# A nanobody against a carrier domain

The starting design is a nanobody that sits across one helix of a carrier domain-containing protein from Pseudomonadota, touching it with both CDR loops and framework. Nothing here is measured: the structures and the effects on binding are all computational predictions.

Target sequence: MEPSVHAVQTLDSETLNRWILVYLATIIGEPTDSLDASDLLSEYDLDSIDAVTMAIELQNTFKLRVHPETFMRRTESVYDVVARLV

Starting nanobody: QVQLVESGGGLVQAGGSLRLSCAASESDYILIFMGWFRQAPGPEREFVATIVIDDGTTYYRNSVKGRFTISRDNAKNTVYLQMNNMKPEDTAVYYCAARGISKTNLNDRSTYWGQGTQVTVSS

This is the structural model for those sequences.
């Protein structure tokens, strides 16, 4: 497996994982430390507007390209998403 | 507050075209993105297309890519959804959405919805 070069400039996976978990915790009303990056996205029951909003805010925060359907892939975890972005 | 007014829905034959419009009110809000979502009987609102206001980047649900085009009129805070080669599965109520930040209270971030417009594609 070869890493994507265009996603690695000022950013590491731990930073992305934490940002995403904090955002998810806010949406679902749970403490961040109750969430784990290995949990499947399906466990959060995101509606499409929350998933789209999170993707665009992630894109704008870290200057990445994040497709709005990224967080709609219910068989993936936060860890899986972040691995594609770094 | 941002008010969204949709127009352009209706009945179209399969393979046909329709163009939706969504005008956002002049307001004390900075828009982050505008987009289109749709709701068929039973399922939740599903993402269709968005345009990021800052840089004009567009995104599409995979099933509409190549058939639908979102665009923005720079002068009017209006977005359009051009829907070509329409299929019966495109039948839904289409909702315009906008994400905005109040210029006077930067902690005030909200998503605003239009009233919805029915689109029906007959076979």
């Amino acid at each position: 497996m070869e890493p994507s070069v265009h996603a690695v400039q000022t950013l590491d996976s731990e930073t992305l994982n934490r940002w995403i978990l904090v955002y998810l915790a806010t949406i679902i009303g749970e403490p961040t430390d109750s969430l784990d990056a290995s949990d499947l996205l399906s466990e959060y029951d995101l509606d499409s507007i929350d998933a789209v909003t999170m993707a665009i805010e992630l894109q704008n925060t870290f200057k990445l390209r994040v497709h709005p359907e990224t967080f709609m892939r219910r068989t993936e975890s936060v860890y899986d998403v972040v691995a594609r972005l770094v | 507050q941002v008010q969204l007014v949709e127009s352009g829905g209706g009945l179209v034959q399969a393979g046909g075209s329709l163009r939706l419009s969504c005008a956002a009110s002049e307001s004390d809000y900075i828009l982050i993105f505008m987009g289109w979502f749709r709701q068929a009987p039973g399922p939740e609102r599903e993402f269709v297309a968005t345009i990021v206001i800052d840089d004009g980047t567009t995104y599409y649900r995979n099933s509409v890519k190549g058939r639908f085009t979102i665009s923005r009129d720079n002068a009017k805070n209006t977005v359009y959804l051009q829907m070509n080669n329409m299929k019966p599965e495109d039948t839904a109520v289409y909702y315009c959405a906008a994400r905005g930040i109040s210029k006077t209270n930067l902690n005030d971030r909200s998503t605003y919805w239009g009233q919805g417009t029915q689109v029906t594609v007959s076979s």

Numbering runs sequentially along each chain, not by an antibody scheme. The nanobody's F33 lies against target I49, V52, T53 and I56 on what I will call the central helix. Framework F37, F47 and W113, with T50, V52 and T111 from the loops, pack around it, and the backbone of R45 hydrogen-bonds to target S48. Toward the edge, binder Y59 rests on target Q59, H67 and P68, while binder D55 and R99 form salt bridges with target R65 and E57, respectively.

Every change is in the nanobody, and each mutant is compared with the parent sequence, meaning the best design up to that point.

## The central helix and its rim

I32G with F33P seems to diminish predicted affinity sharply. Binder I32 only grazes target I56 and N60, but F33 covers a hydrophobic stretch of the helix. Glycine and proline remove that bulk and may also reshape CDR1. The mutant finds no convincing pose, and the parent stays.

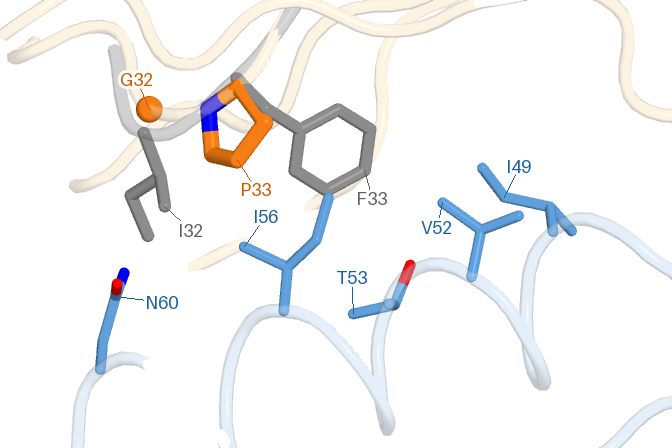
F33P and I32G laid onto the earlier pose by target I49, V52, T53, I56 and N60, with old side chains gray, new ones orange and target residues blue. Dashes in these pictures mark polar contacts in a single prediction; a bond that most other predictions lack is treated as absent in the text.

Under F33L, V52I, D55Y and Y59R, computed affinity moves steeply downward. Together they replace the rings at 33 and 59, enlarge a side chain touching target I56, and remove the acid paired with target R65. With no reliable complex to inspect, I cannot apportion the damage.

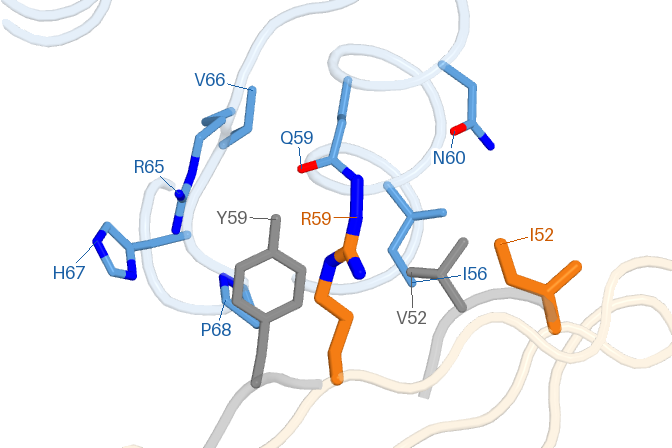
Y59R and V52I near target I56, Q59, R65, H67 and P68.

The pair I30S and D54R improves predicted affinity and gives us a new parent. Neither original residue has a steady contact, nor does S30, but R54 now lies against target N60. Arginine's longer reach plausibly helps at this polar rim, although the two changes are not tested apart.

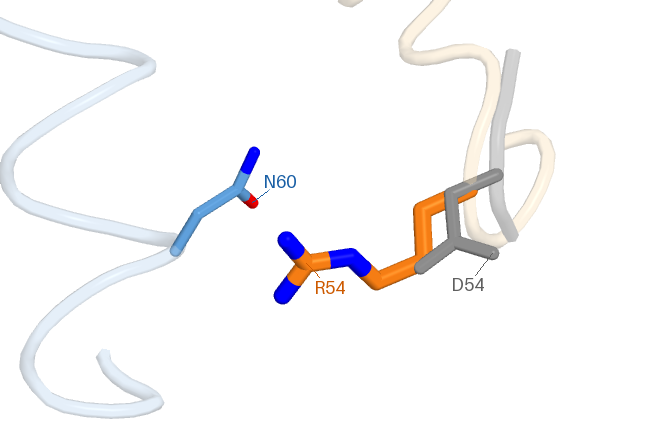
D54R beside target N60.

Set against that parent, the S102R and R109Y mutant comes out far behind in the prediction. Binder S102 has no stable partner, whereas R109 is by now salt-bridged to target E57. Tyrosine cannot supply that charge, but no dependable pose emerges to show whether this is the trouble.

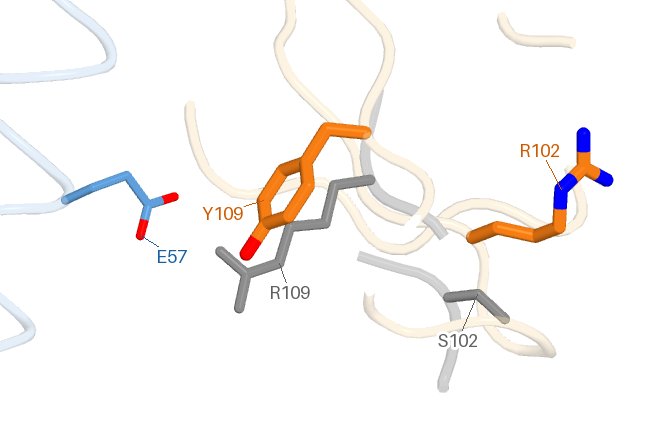
R109Y and S102R with target E57.

With I32S, F33L, T57N and Y59R, modelled binding drops heavily, and no credible pose remains. Binder I32 and T57 only skim the target, while F33 covers the helix and Y59 spreads over target Q59 and R65 through P68. F33L and Y59R recur from an earlier mutant, which makes them suspects, though still only as a pair.

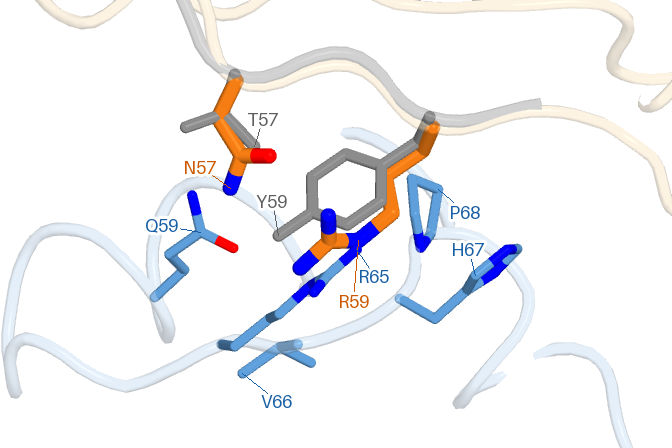
Y59R and T57N laid onto the earlier pose by target Q59, R65, V66, H67 and P68.

## CDR3 and the flanks of the site

T104G with N107F seems to leave predicted affinity intact, so the parent is kept. Position 104 has no steady contact either way, but F107 reaches target W19, V22, Y23 and T26, a largely hydrophobic patch that asparagine left unused. The pose shifts: binder R99 gains a salt bridge to target D50, while F37, F47 and R54 lose packing on target V52, E69 and N60, respectively. Gains and losses may simply cancel.

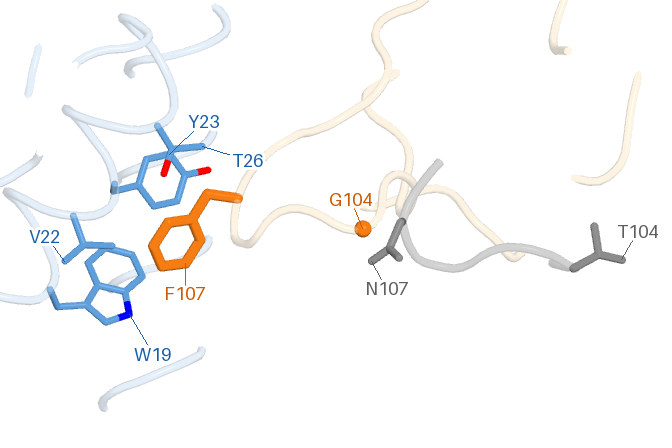
N107F and T104G, with the old binder laid onto the new pose by target W19, V22, Y23 and T26.

Under I32V, T50M, Y59F and A97S, expected affinity falls a long way. V32 and S97 remain marginal contacts. M50 adds packing on target V52, and F59 keeps the tyrosine's packing but cannot hydrogen-bond to target Q59. Meanwhile binder F33 loses target I49 and V52. Perhaps methionine crowds it, or the missing hydroxyl matters; this mutant cannot distinguish them.

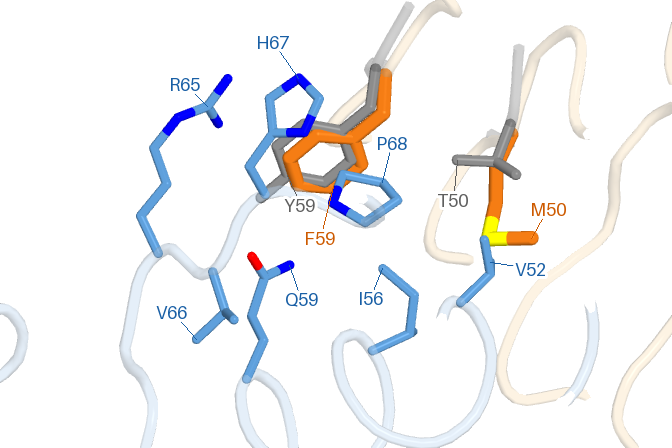
Y59F and T50M by target V52, I56, Q59, H67 and P68.

The combination of L31S, M34I, N107F and R109Y improves computed affinity, and all four go forward. Positions 31 and 34 make no steady contact before or after. F107 again covers target W19, V22, Y23 and T26, and Y109 trades the E57 salt bridge for packing on target Y23 and T53 and a hydrogen bond to Y23.

Both CDR3 changes have appeared before without benefit. My inference is that the two rings work together around target Y23, though the CDR1 changes could contribute.

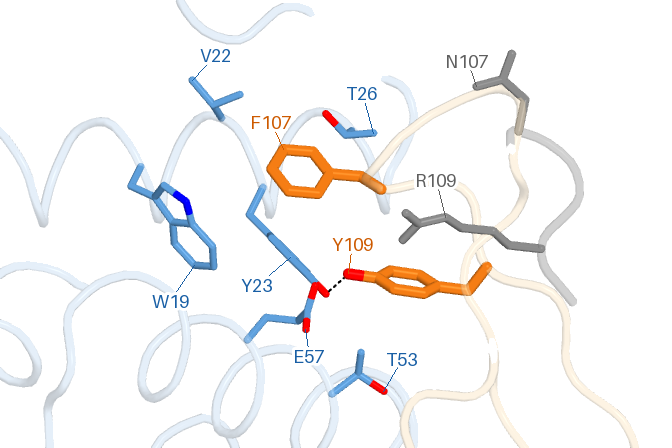
R109Y and N107F, with the old binder laid onto the new pose by target W19, Y23, T26, T53 and E57.

The I101P, T104G, D108E and S110E mutant comes out ahead in predicted affinity and becomes the parent. None of these positions holds a steady contact in either form. Elsewhere, binder F37 and F47 regain target V52 and E69, while hydrogen bonds to target S48 and H67 disappear. The contacts do not explain the gain; proline and glycine might favor a suitable CDR3 conformation.

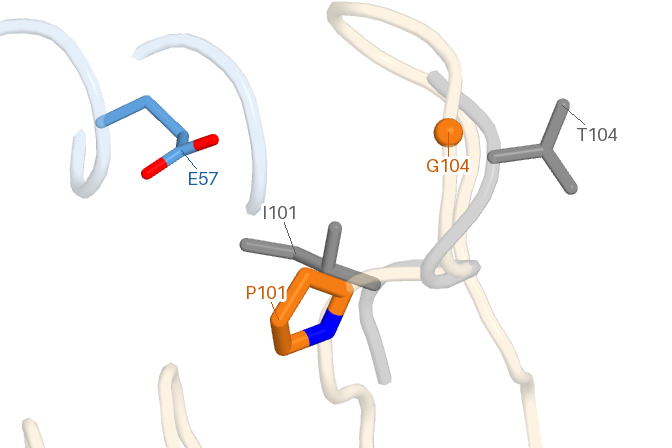
I101P and T104G with target E57.

## Around binder positions 59 and 99

With I32R, T57E, Y59L and T111E, modelled binding drops severely, leaving no trustworthy pose. Leucine cannot reproduce the hydrogen bonds that Y59 now makes to target Q59 and R65. The other changes introduce charges, at 32 beside target I56, at 57 near Q59 and R65, and at 111 beside I49. Charge next to those isoleucines is probably costly.

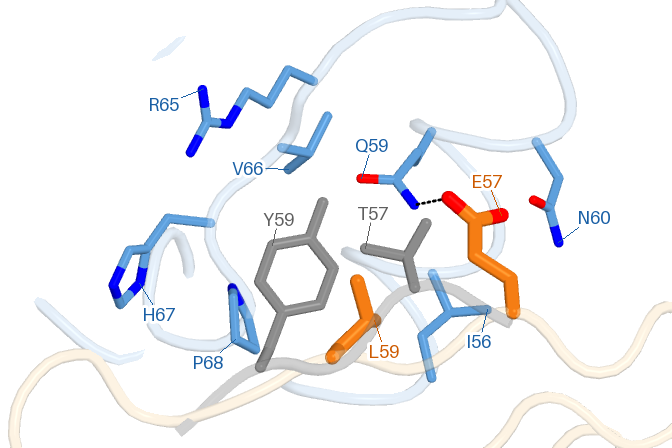
Y59L and T57E near target I56, Q59, R65, H67 and P68.

I32F, Y59F, R99F and Y109F together seem to cut predicted affinity drastically, and the mutant does not dock convincingly. Besides enlarging the side chain on target I56, they strip out the polar groups joining binder Y59 to Q59 and R65, R99 to D50 and T53, and Y109 to E57. Hydrophobic bulk is apparently a poor substitute for these bonds.

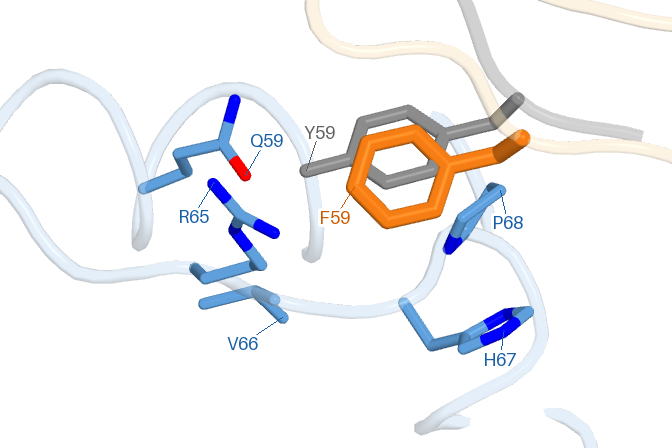
Y59F by target Q59, R65, V66, H67 and P68.

Under Y29S and S102R, computed affinity does not move appreciably, and the parent stands. Neither position engages the target steadily, before or after. Binder D55 and T57 pick up hydrogen bonds to target Q59 as Y59 loses its packing there. S102R is evidently tolerable in this background, so its earlier showing alongside R109Y need not reflect a general dislike of arginine at 102.

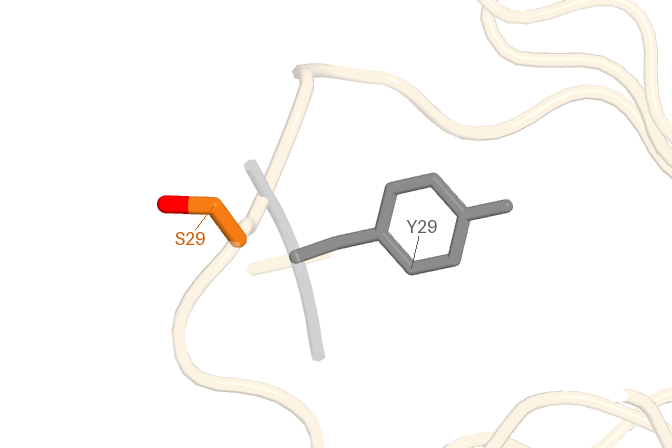
Y29S, with the old binder laid onto the new pose and no target residue close enough to draw.

The pair R99L and Y109S greatly weakens predicted affinity. L99 touches target T53 and E57 but gives up the D50 salt bridge, the T53 hydrogen bond and the packing on I49. S109 still hydrogen-bonds to target E57, yet loses the ring's packing on Y23, T53 and E57. Keeping that hydrogen bond is not enough to offset the losses.

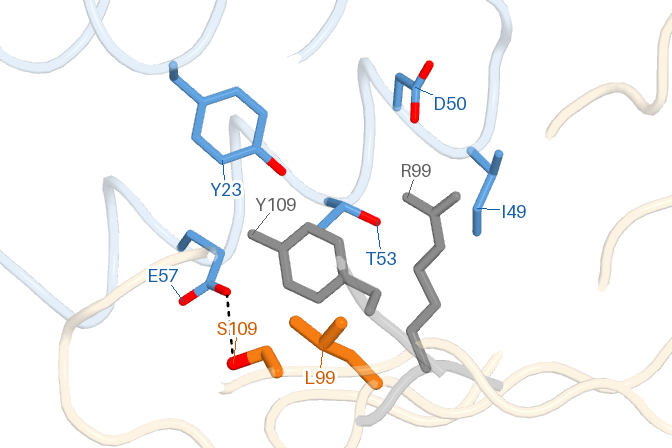
R99L and Y109S by target Y23, I49, D50, T53 and E57.

Against the parent, the I32E, Y59L, F107M and Y109L mutant comes out behind in the calculation. E32 keeps target I56 and hydrogen-bonds to N60, but sits near the like charge of E57. L59 retains only target P68, while M107 and L109 merely brush T26 and T53. Binder L106 moves onto target Y23, but these aliphatic side chains seem unable to cover what the rings did.

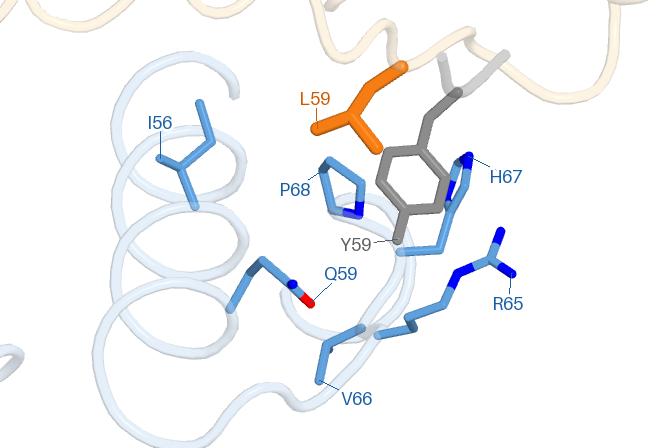
Y59L by target I56, Q59, R65, V66, H67 and P68.

With V52I and R99L, modelled binding drops steeply. Binder I52 packs on target I56 just as valine did, whereas L99 keeps only T53 and again loses the D50 salt bridge. Binder F107 also slips off target W19 and V22. Because Y109 is retained this time, suspicion falls more firmly on R99L, although V52I is not cleared.

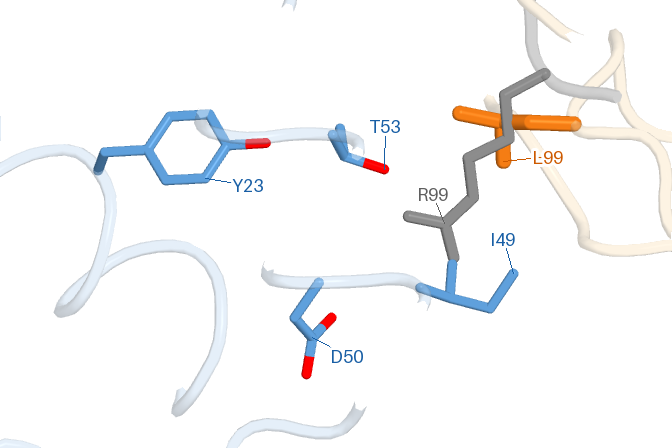
R99L by target Y23, I49, D50 and T53.

## The W19 patch and the I56 surface

S31R, V52T, F107L and Y109R seem to diminish predicted affinity considerably. R31 finds no steady partner, and T52 still touches target I56. R109 restores the E57 salt bridge, hydrogen-bonds to target Y23 and packs on T53, but no longer packs on Y23. L107 only skims target T26 and I27. I suspect the recovered charge pair cannot pay for the lost aromatic packing.

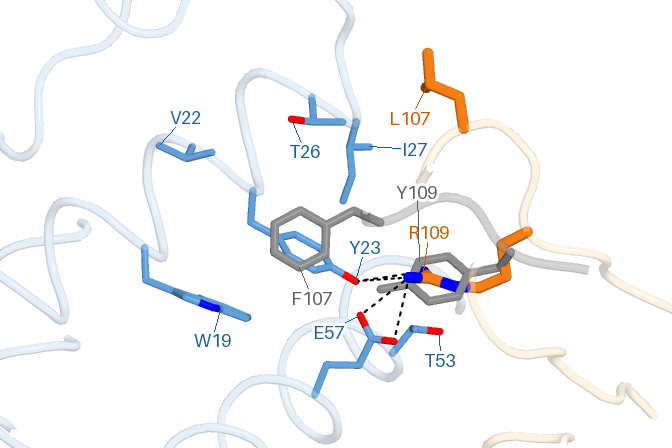
Y109R and F107L by target W19, V22, Y23, T26, T53 and E57.

Under I32V, F33Y, L106F and F107H, expected affinity moves far downward. V32 loosens its hold on target I56. Y33 hydrogen-bonds to target T53 and the I49 backbone but stops packing on I49. F106, replacing a marginal leucine contact, reaches target W19, while H107 keeps the patch except for V22. More polar rings may suit these hydrophobic surfaces poorly, despite the added bonds.

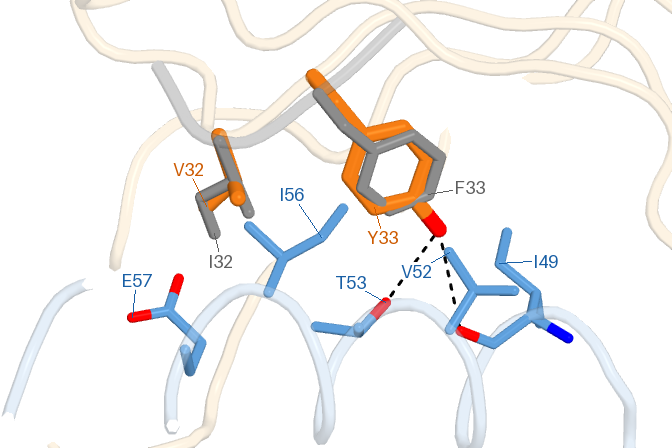
F33Y and I32V by target I49, V52, T53, I56 and E57.

The set F33S, V52F, T57L and A97K weakens computed affinity profoundly, and no well-defined complex results. Serine removes the ring from the central helix, phenylalanine adds bulk where valine met target I56, and lysine brings charge near target I49. Any of these could disrupt the core; binder T57 was only a glancing contact with target Q59 and R65.

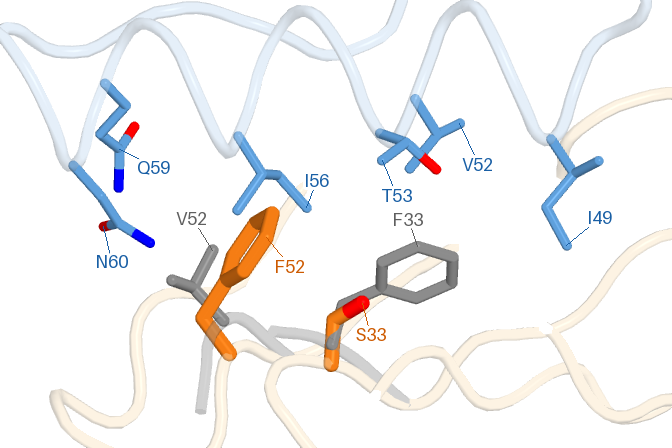
V52F and F33S laid onto the earlier pose by target I49, V52, T53, I56 and Q59.

The F33Y, R99S, F107I and Y109W mutant comes out far behind the parent in predicted affinity. It adds a hydroxyl against the central helix, removes the partner of target D50, takes the ring off the W19 patch and enlarges the one beside target Y23. Without a believable pose, their separate effects are unreadable.

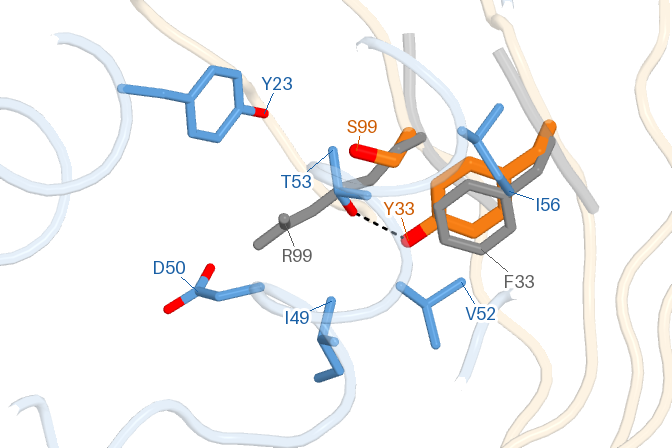
F33Y and R99S by target Y23, I49, D50, V52, T53 and I56.

## What this target wants

The best design carries I30S, L31S, M34I, D54R, I101P, T104G, N107F, D108E, R109Y and S110E. It is predicted to bind far better than the start, with a confidently modelled interface.

Final nanobody: QVQLVESGGGLVQAGGSLRLSCAASESDYSSIFIGWFRQAPGPEREFVATIVIRDGTTYYRNSVKGRFTISRDNAKNTVYLQMNNMKPEDTAVYYCAARGPSKGNLFEYETYWGQGTQVTVSS

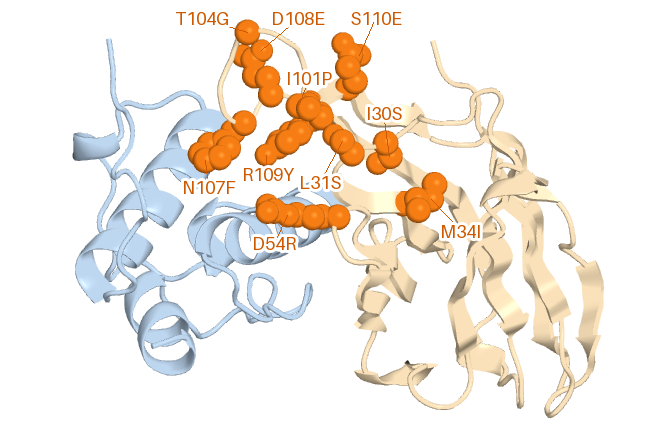
The whole final complex, with the target pale blue, the binder pale orange and side chains that differ from the start as orange spheres.

The predictions favor a hydrophobic center over target I49, V52 and I56: phenylalanine at binder 33, flanked by I32 and V52 and supported by framework F37, F47 and W113. They also favor a second aromatic patch, with binder F107 on target W19, V22, Y23 and T26, and Y109 spanning target Y23, T53 and E57.

Around these, the preferred side chains combine packing with polar bonds. Binder R99 lies on target I49 and T53 while pairing with D50, and Y59 rests on the V66 to P68 loop while hydrogen-bonding to Q59 and R65. At the rim, binder R54 meets target N60, and R61 and N62 engage E69.

The predictions argue against replacing F33, Y59 or R99, exchanging the rings at 107 and 109 for non-aromatic side chains, or adding charge beside target I49 and I56. Since every mutant combines changes, these preferences are inferred from recurring patterns. Loop positions with no steady contact appear to offer the most freedom, and may still influence how well the contacting residues sit.